A surface that mixes exposed hydrocarbon with charged side chains poses an awkward chemical problem, because a binder must cover the nonpolar parts without stripping water from polar groups that it cannot then satisfy. The site studied here, on a recombinase, presented such a mixture across loops and adjoining helices, and the binder was a nanobody. All structures and binding effects described below were predicted by computation, and none was measured.

The target sequence was: MKRSPLKSRRDKPRRKAPERVQHNRTKPKAGAPPTARERQHIAEVGAMPCLVCGRPSTVHHVTASRHGGRITRTHKRVVPLCPVHHQIQHGPRESVEALNHGGFFDEYGIDLLAVADRLWAAFEARG

The starting nanobody sequence was: DVQLVESGGGLVQPGGSLRLSCAASESISVNGRMAWYRQGPGEQRELVAVIIFNGLTMYADSVKGRFTISRDNAKNMVYLLMSNLRPEDTAVYYCNRSRSGPWGQGTQVTVSS

Residues were numbered sequentially along each chain, without an antibody numbering scheme. Each mutant was made from and compared with the parent sequence, meaning the best design up to that point.

The first mutant changed arginine 33 to tryptophan in CDR1. The arginine lay against the target's Val52, Tyr108 and Ile110, with a main-chain hydrogen bond to Val52 and a side-chain bond to the Tyr108 backbone. The edit was predicted to be strongly unfavorable. No reliable bound structure emerged, perhaps because a rigid ring could not reproduce arginine's flexible stem and polar tip.

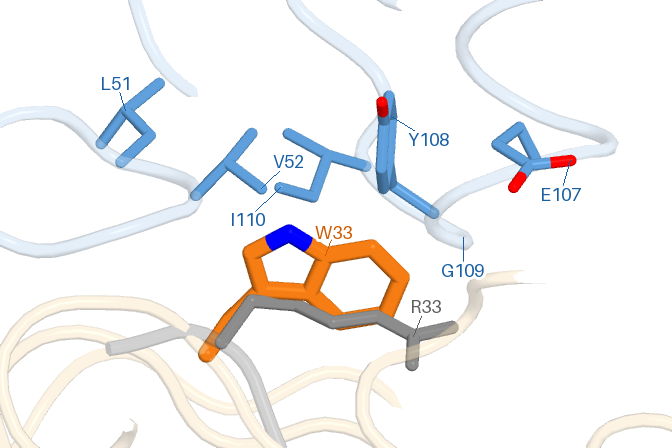
Arginine 33 to tryptophan, overlaid on the parent pose near Val52, Tyr108 and Ile110, with the old side chain gray, the new one orange and target residues blue. Throughout, dashed lines are the polar contacts of just the one model drawn; the description keeps to bonds found in a majority of the models.

The second mutant combined glycine 32 to phenylalanine, valine 50 to histidine and arginine 97 to phenylalanine. Gly32 had grazed target residues Leu51 to Gly54, Val50 rested on Gly109, and Arg97 brushed Tyr108. Under these edits, predicted affinity fell steeply. Phe32 met Cys53 and His50 added Ile110, but Phe97 found no lasting partner and the binder's Met58 lost Ile110. Crowding was plausible, though no single edit could be blamed.

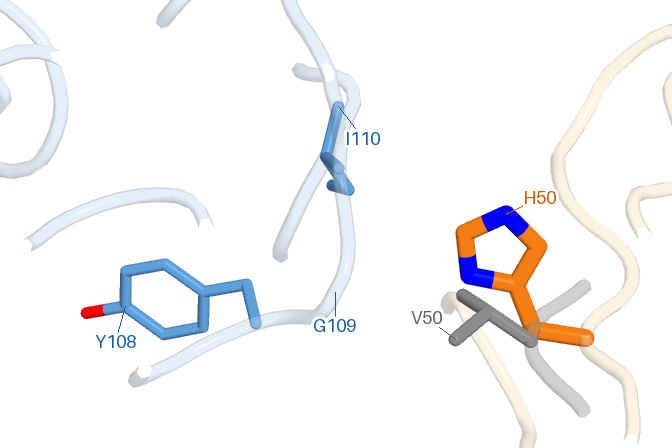
Valine 50 to histidine, beside the target's Tyr108, Gly109 and Ile110.

Leucine 56 to glycine altered a CDR2 residue that skimmed the target's helical Val115, Arg118 and Leu119. This mutant was expected to bind less well than the parent sequence. Gly56 made no persistent contact, and although the binder's Phe53 gained a main-chain bond to Leu51, its Thr57 lost a backbone bond to Arg118. Removing the side chain probably loosened the loop against the helix.

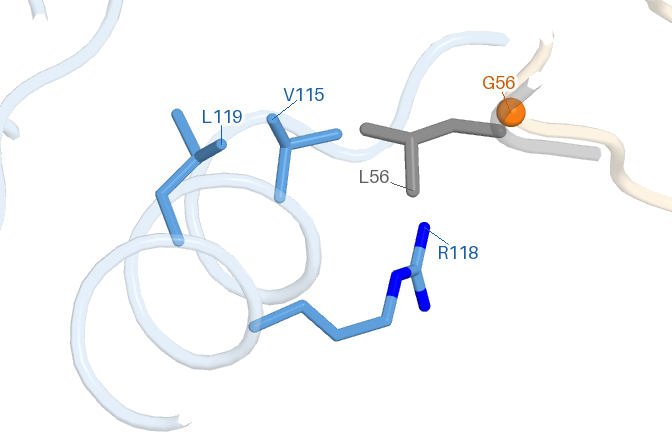
Leucine 56 to glycine, beside the target's Val115, Arg118 and Leu119.

Valine 50 to tryptophan, phenylalanine 53 to methionine and arginine 99 to isoleucine came together. On the target, Val50 touched Gly109, Phe53 covered Met48, Pro49, Leu51 and Pro80, and Arg99 leaned on Glu107 and bonded to its main chain. The combination was likely a major setback for binding. It gave no dependable pose from which to separate the effects.

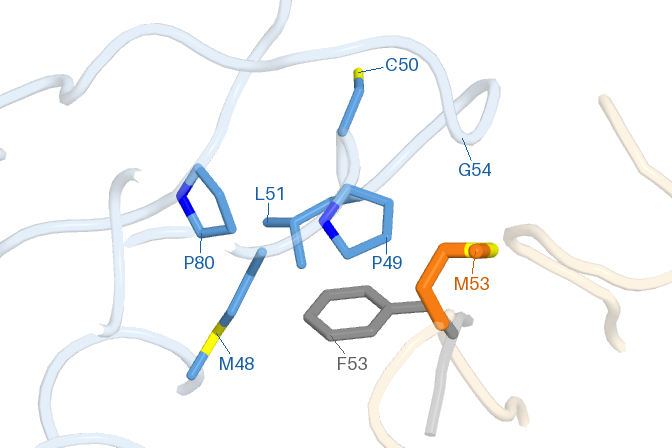
Phenylalanine 53 to methionine, near the target's Met48, Pro49, Leu51 and Pro80.

Phenylalanine 53 to methionine was then made alone, replacing the ring that covered that nonpolar patch. It had essentially no effect on predicted binding. Met53 retained only Met48 and Leu51 of the target, suggesting that a flexible hydrophobic chain sufficed and that the previous loss had involved the other edits.

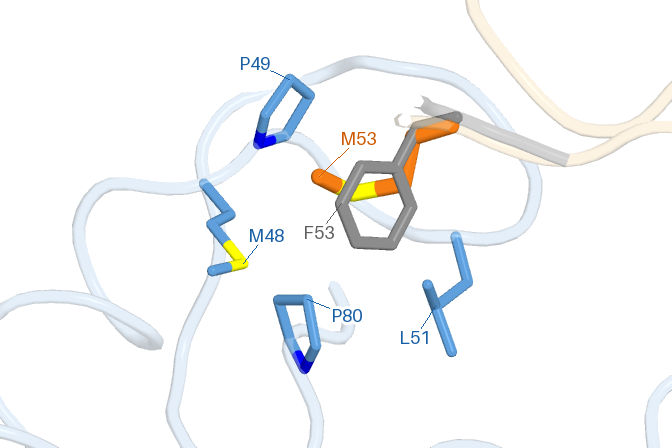
Phenylalanine 53 to methionine, with the old binder overlaid on the new pose near the target's Met48, Pro49, Leu51 and Pro80.

Another mutant joined glycine 32 to glutamate, arginine 33 to glutamine and serine 98 to methionine. Gly32 bordered the target's Cys53 loop, Arg33 bridged Val52 and Tyr108, and Ser98 in CDR3 touched Tyr108. Computed affinity dropped sharply. No credible complex was obtained, which fitted a need for Arg33 without isolating it.

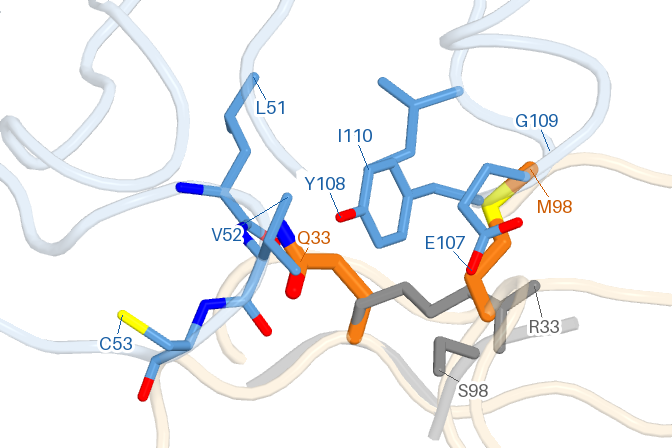
Arginine 33 to glutamine and serine 98 to methionine, overlaid on the parent pose near the target's Val52, Glu107 and Tyr108.

Serine 98 to methionine recurred with isoleucine 52 to valine and serine 100 to asparagine. Ser98 touched the target's Tyr108, Ile52 lay on Leu51, Ile110 and Val115, and Ser100 hydrogen-bonded to Glu107. This binder was predicted to hold the target about as well as the parent sequence. Its Val52 lost Val115, Arg33 lost Ile110, and Arg99 and Asn100 disengaged from Glu107. Met98, however, reached the target's Val52 as well as Tyr108, which may have compensated.

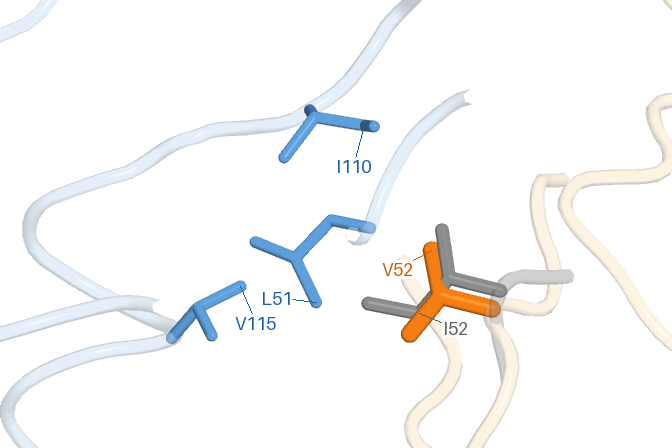
Isoleucine 52 to valine, beside the target's Leu51, Ile110 and Val115.

Glycine 32 to alanine added a methyl group where the binder had only grazed the target's Leu51 to Gly54. It was likely an improvement in binding, and the mutant became the parent sequence. Ala32 settled against Cys53, probably filling a small gap, and may also have restrained a backbone that glycine had left flexible.

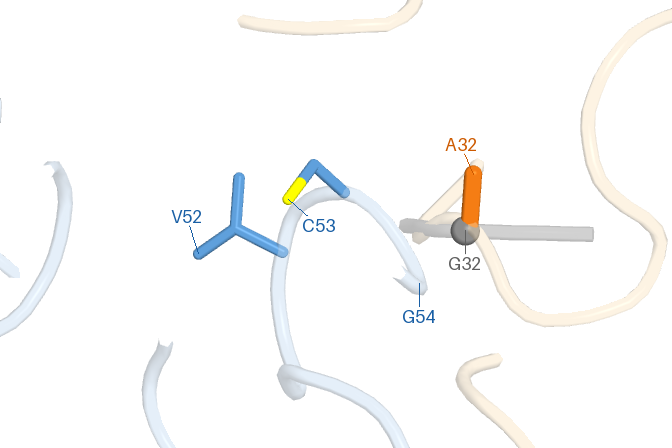
Glycine 32 to alanine, beside the target's Val52, Cys53 and Gly54.

The next mutant carried serine 29 to histidine, asparagine 31 to glycine and serine 98 to aspartate. Ser29 had brushed the target's Cys53 and Gly54, Asn31 rested on Pro49, and Ser98 on Tyr108. The set was computed to be highly unfavorable. His29 met Gly54, but Gly31 and Asp98 made only glancing contacts, and the binder's Arg99 and Ser100 lost their hydrogen bonds to Glu107. Charge repulsion from Asp98 was one possible cause.

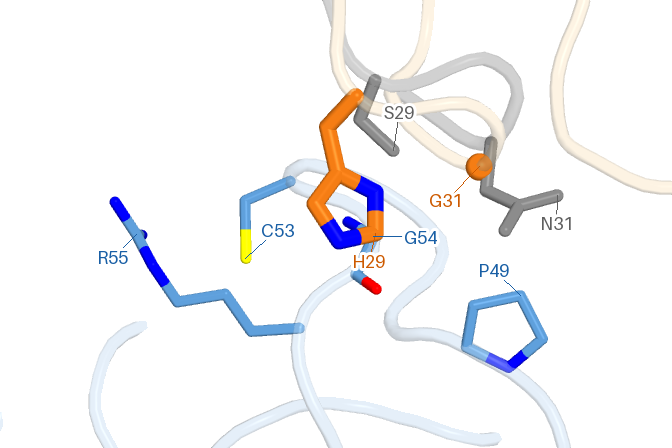
Asparagine 31 to glycine and serine 29 to histidine, near the target's Pro49, Cys53 and Gly54.

Serine 98 to glutamate altered the contact with the target's Tyr108 on its own. Modelled affinity went down. Glu98 had no stable partner, the binder's Arg99 exchanged its main-chain bond with Glu107 for a salt bridge, and Ser100 lost its side-chain bond to that residue. Adjacent negative charges had probably disturbed the fit of CDR3.

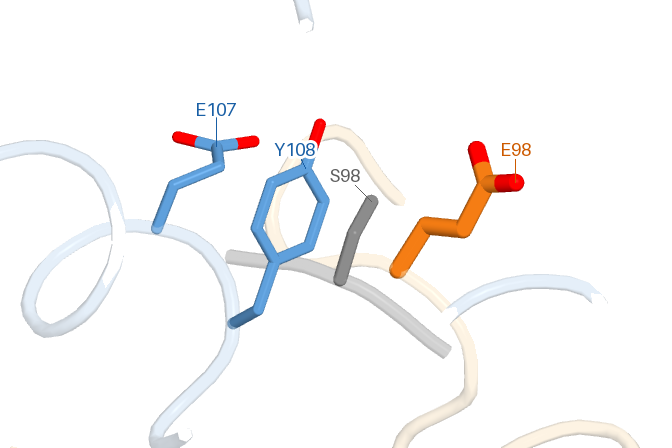
Serine 98 to glutamate, beside the target's Glu107 and Tyr108.

Asparagine 31 to tyrosine replaced the residue lying on the target's Pro49. The resulting binder was predicted to attach more weakly than the parent sequence. Tyr31 still lay on Pro49, so the contacts did not explain the decline.

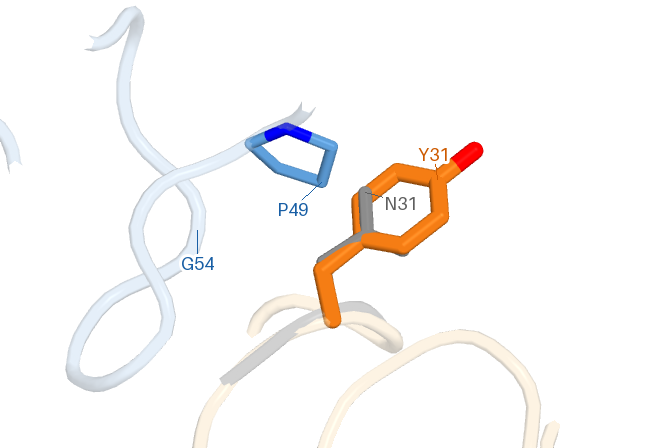
Asparagine 31 to tyrosine, beside the target's Pro49 and Gly54.

Serine 100 to leucine changed a residue whose backbone and hydroxyl both bonded to the target's Glu107. It was likely a setback for affinity. Leu100 scarcely reached Glu107, and Arg99 again traded its main-chain bond for a salt bridge. The binder's Asn31 gained Gly54, but Ser98 lost Tyr108 and Arg33 lost Ile110. Since the Asn100 mutant had tolerated losing the Glu107 bonds, the cost may have come from losing them without compensating packing.

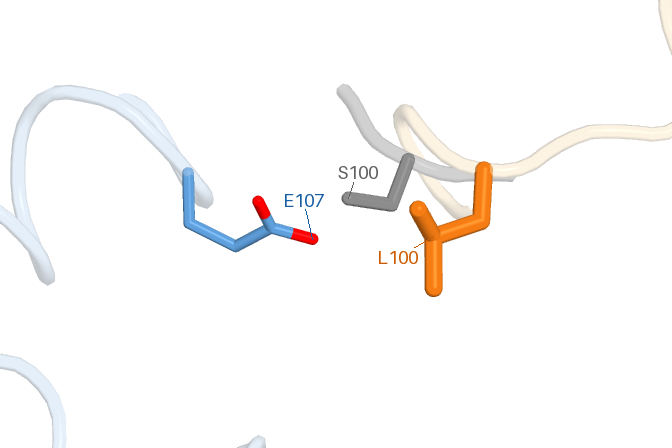
Serine 100 to leucine, beside the target's Glu107.

Isoleucine 52 to phenylalanine enlarged a residue that, in this parent sequence, rested on the target's Ile110. The prediction was markedly unfavorable. Phe52 also reached Leu51 and Val115, and the binder's Asn31 and Arg99 gained Gly54 and Asp106, respectively, yet its Met58 lost Ile110. The ring may have crowded a space suited to smaller branched chains, so that wider contact meant a poorer fit.

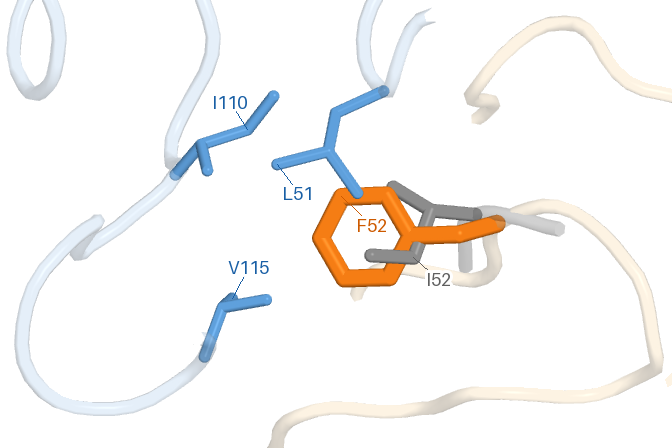
Isoleucine 52 to phenylalanine, beside the target's Leu51, Ile110 and Val115.

Methionine 58 to glycine removed a side chain lying across the target's Ile110 and Val115. Under this edit, expected affinity declined. Gly58 kept no regular contact and the binder's Val50 lost Gly109, suggesting that methionine both covered nonpolar surface and supported its neighbor.

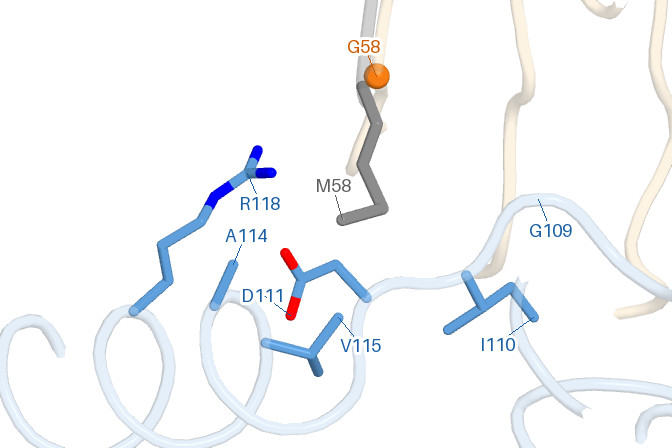
Methionine 58 to glycine, near the target's Gly109, Ile110 and Val115.

Valine 50 to threonine, phenylalanine 53 to tyrosine and serine 100 to arginine altered residues that met the target's Gly109, the patch around Pro49, and Glu107, respectively. The mutant was modelled as a weaker binder than the parent sequence. Thr50, Tyr53 and Arg99 gained hydrogen bonds to the target backbone at Gly109, Pro49 and Asp106, and Arg100 formed a salt bridge with Glu107. However, Ala32 left Cys53, Ser98 left Tyr108, and Arg99 lost its main-chain bond to Glu107. The new polar contacts, which had to compete with water, apparently did not repay these losses.

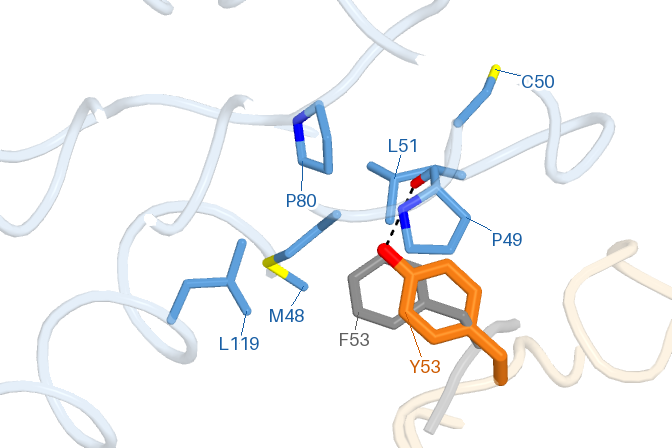
Phenylalanine 53 to tyrosine, near the target's Met48, Pro49 and Leu51.

Serine 98 to aspartate was next made singly, at the contact with the target's Tyr108. It was likely a severe setback for binding. Asp98 found no consistent partner, Arg99 and Ser100 lost their backbone bonds to Glu107, and Ala32 left Cys53, despite gains by Asn31 at Gly54 and Arg99 at Asp106. As with glutamate, repulsion from the acidic target surface seemed probable, and the shorter aspartate may have been less able to turn away.

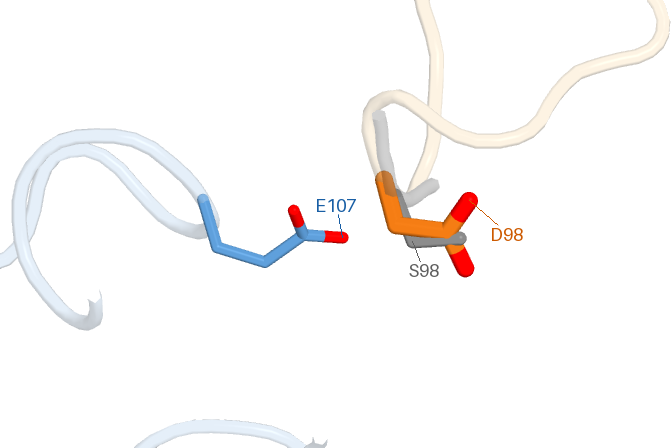
Serine 98 to aspartate, with the old binder overlaid on the new pose near the target's Glu107.

Arginine 33 to aspartate reversed the charge of the residue spanning the target's Val52, Tyr108 and Ile110. The computed effect was strongly unfavorable. No trustworthy pose resulted. Like tryptophan and glutamine, aspartate lacked arginine's combination of reach and a positively charged, hydrogen-bonding tip, which this position appeared to need.

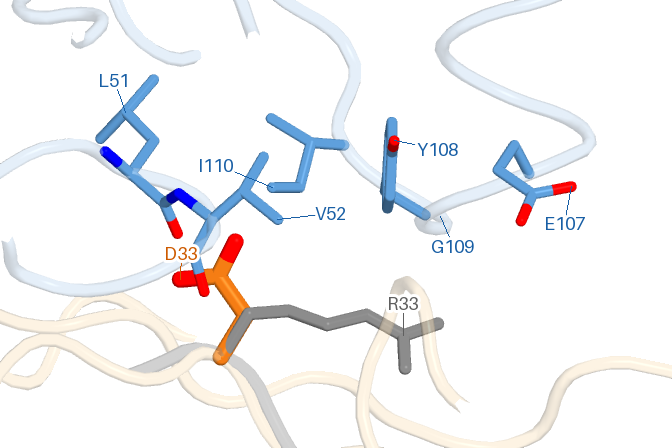
Arginine 33 to aspartate, overlaid on the parent pose near the target's Val52, Tyr108 and Ile110.

Leucine 56 to methionine changed a residue in only faint contact with the target's Arg118 and Leu119. Predicted affinity went up, and this mutant became the parent sequence. Met56 lay against Val115 and Arg118, although the binder's Phe53 lost Pro80. The longer, unbranched chain probably reached a helical surface that leucine only skimmed and glycine had abandoned.

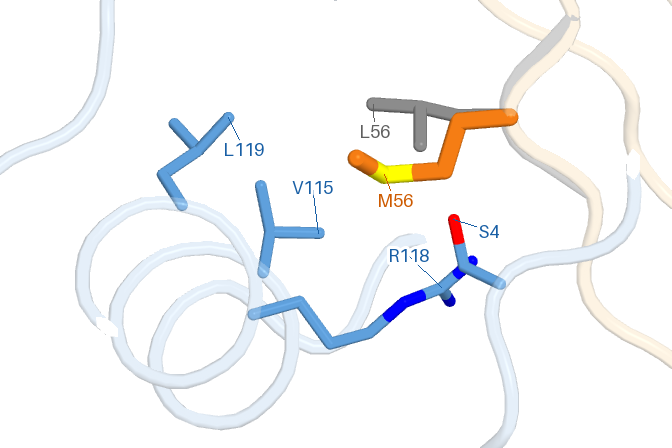
Leucine 56 to methionine, with the old binder overlaid on the new pose near the target's Val115, Arg118 and Leu119.

Phenylalanine 53 to methionine was then combined with glycine 55 to aspartate and serine 98 to arginine. Phe53 covered the target's Met48, Pro49 and Leu51, Gly55 had no regular partner, and Ser98 touched Tyr108. This mutant was predicted to bind better than the parent sequence, and all three edits were kept. Met53 lay on Pro49 and Leu51, Asp55 remained unengaged, and Arg98 rested on Tyr108. Positive charge near Glu107 may have helped, and Met53 had earlier been neutral alone, but neither Arg98 nor Asp55 was tested separately.

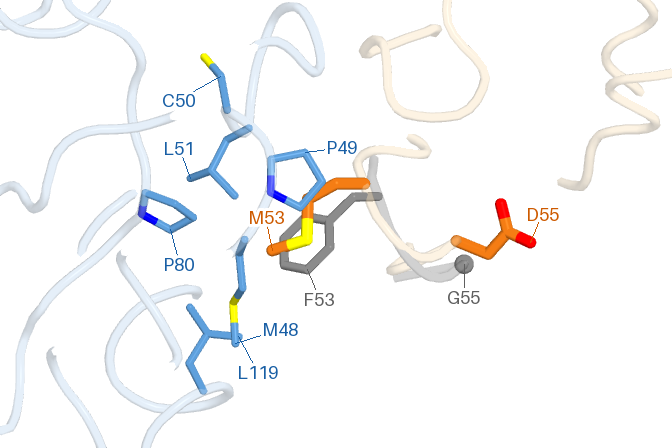
Phenylalanine 53 to methionine and glycine 55 to aspartate, with the target's Met48, Pro49 and Leu51.

That mutant, carrying Ala32, Met53, Asp55, Met56 and Arg98, was the best overall. Its interface was modelled with confidence, and it was predicted to bind far better than the starting nanobody.

Its sequence was: DVQLVESGGGLVQPGGSLRLSCAASESISVNARMAWYRQGPGEQRELVAVIIMNDMTMYADSVKGRFTISRDNAKNMVYLLMSNLRPEDTAVYYCNRRRSGPWGQGTQVTVSS

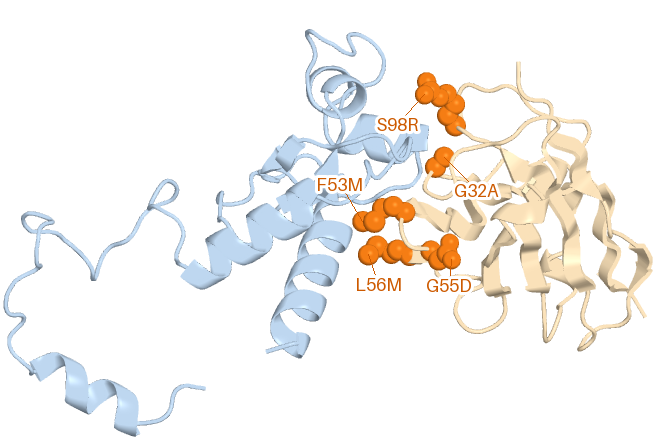
The whole final complex, with the target pale blue, the binder pale orange and side chains differing from the start as orange spheres.

Taken together, the predictions favored a binder that kept Arg33 against the target's Val52 and Tyr108, with a small alanine at position 32 against Cys53 and asparagine at 31 on Pro49. In CDR2 they favored nonpolar side chains of moderate size: valine at 50 on Gly109, isoleucine at 52 and methionine at 58 on Ile110, methionine or phenylalanine at 53 on Leu51, and methionine at 56 against Val115 and Arg118, where Thr57 added a backbone bond. In CDR3 the best design placed arginine at 98 on Tyr108, with Arg99 and Ser100 hydrogen-bonded to Glu107. The predictions disfavored replacing Arg33, an acid at 98, aromatic bulk at 31 or 52, leucine at 100, and glycine at 56 or 58. Extra contacts or salt bridges gave no assurance of stronger predicted binding when existing packing and backbone bonds were lost.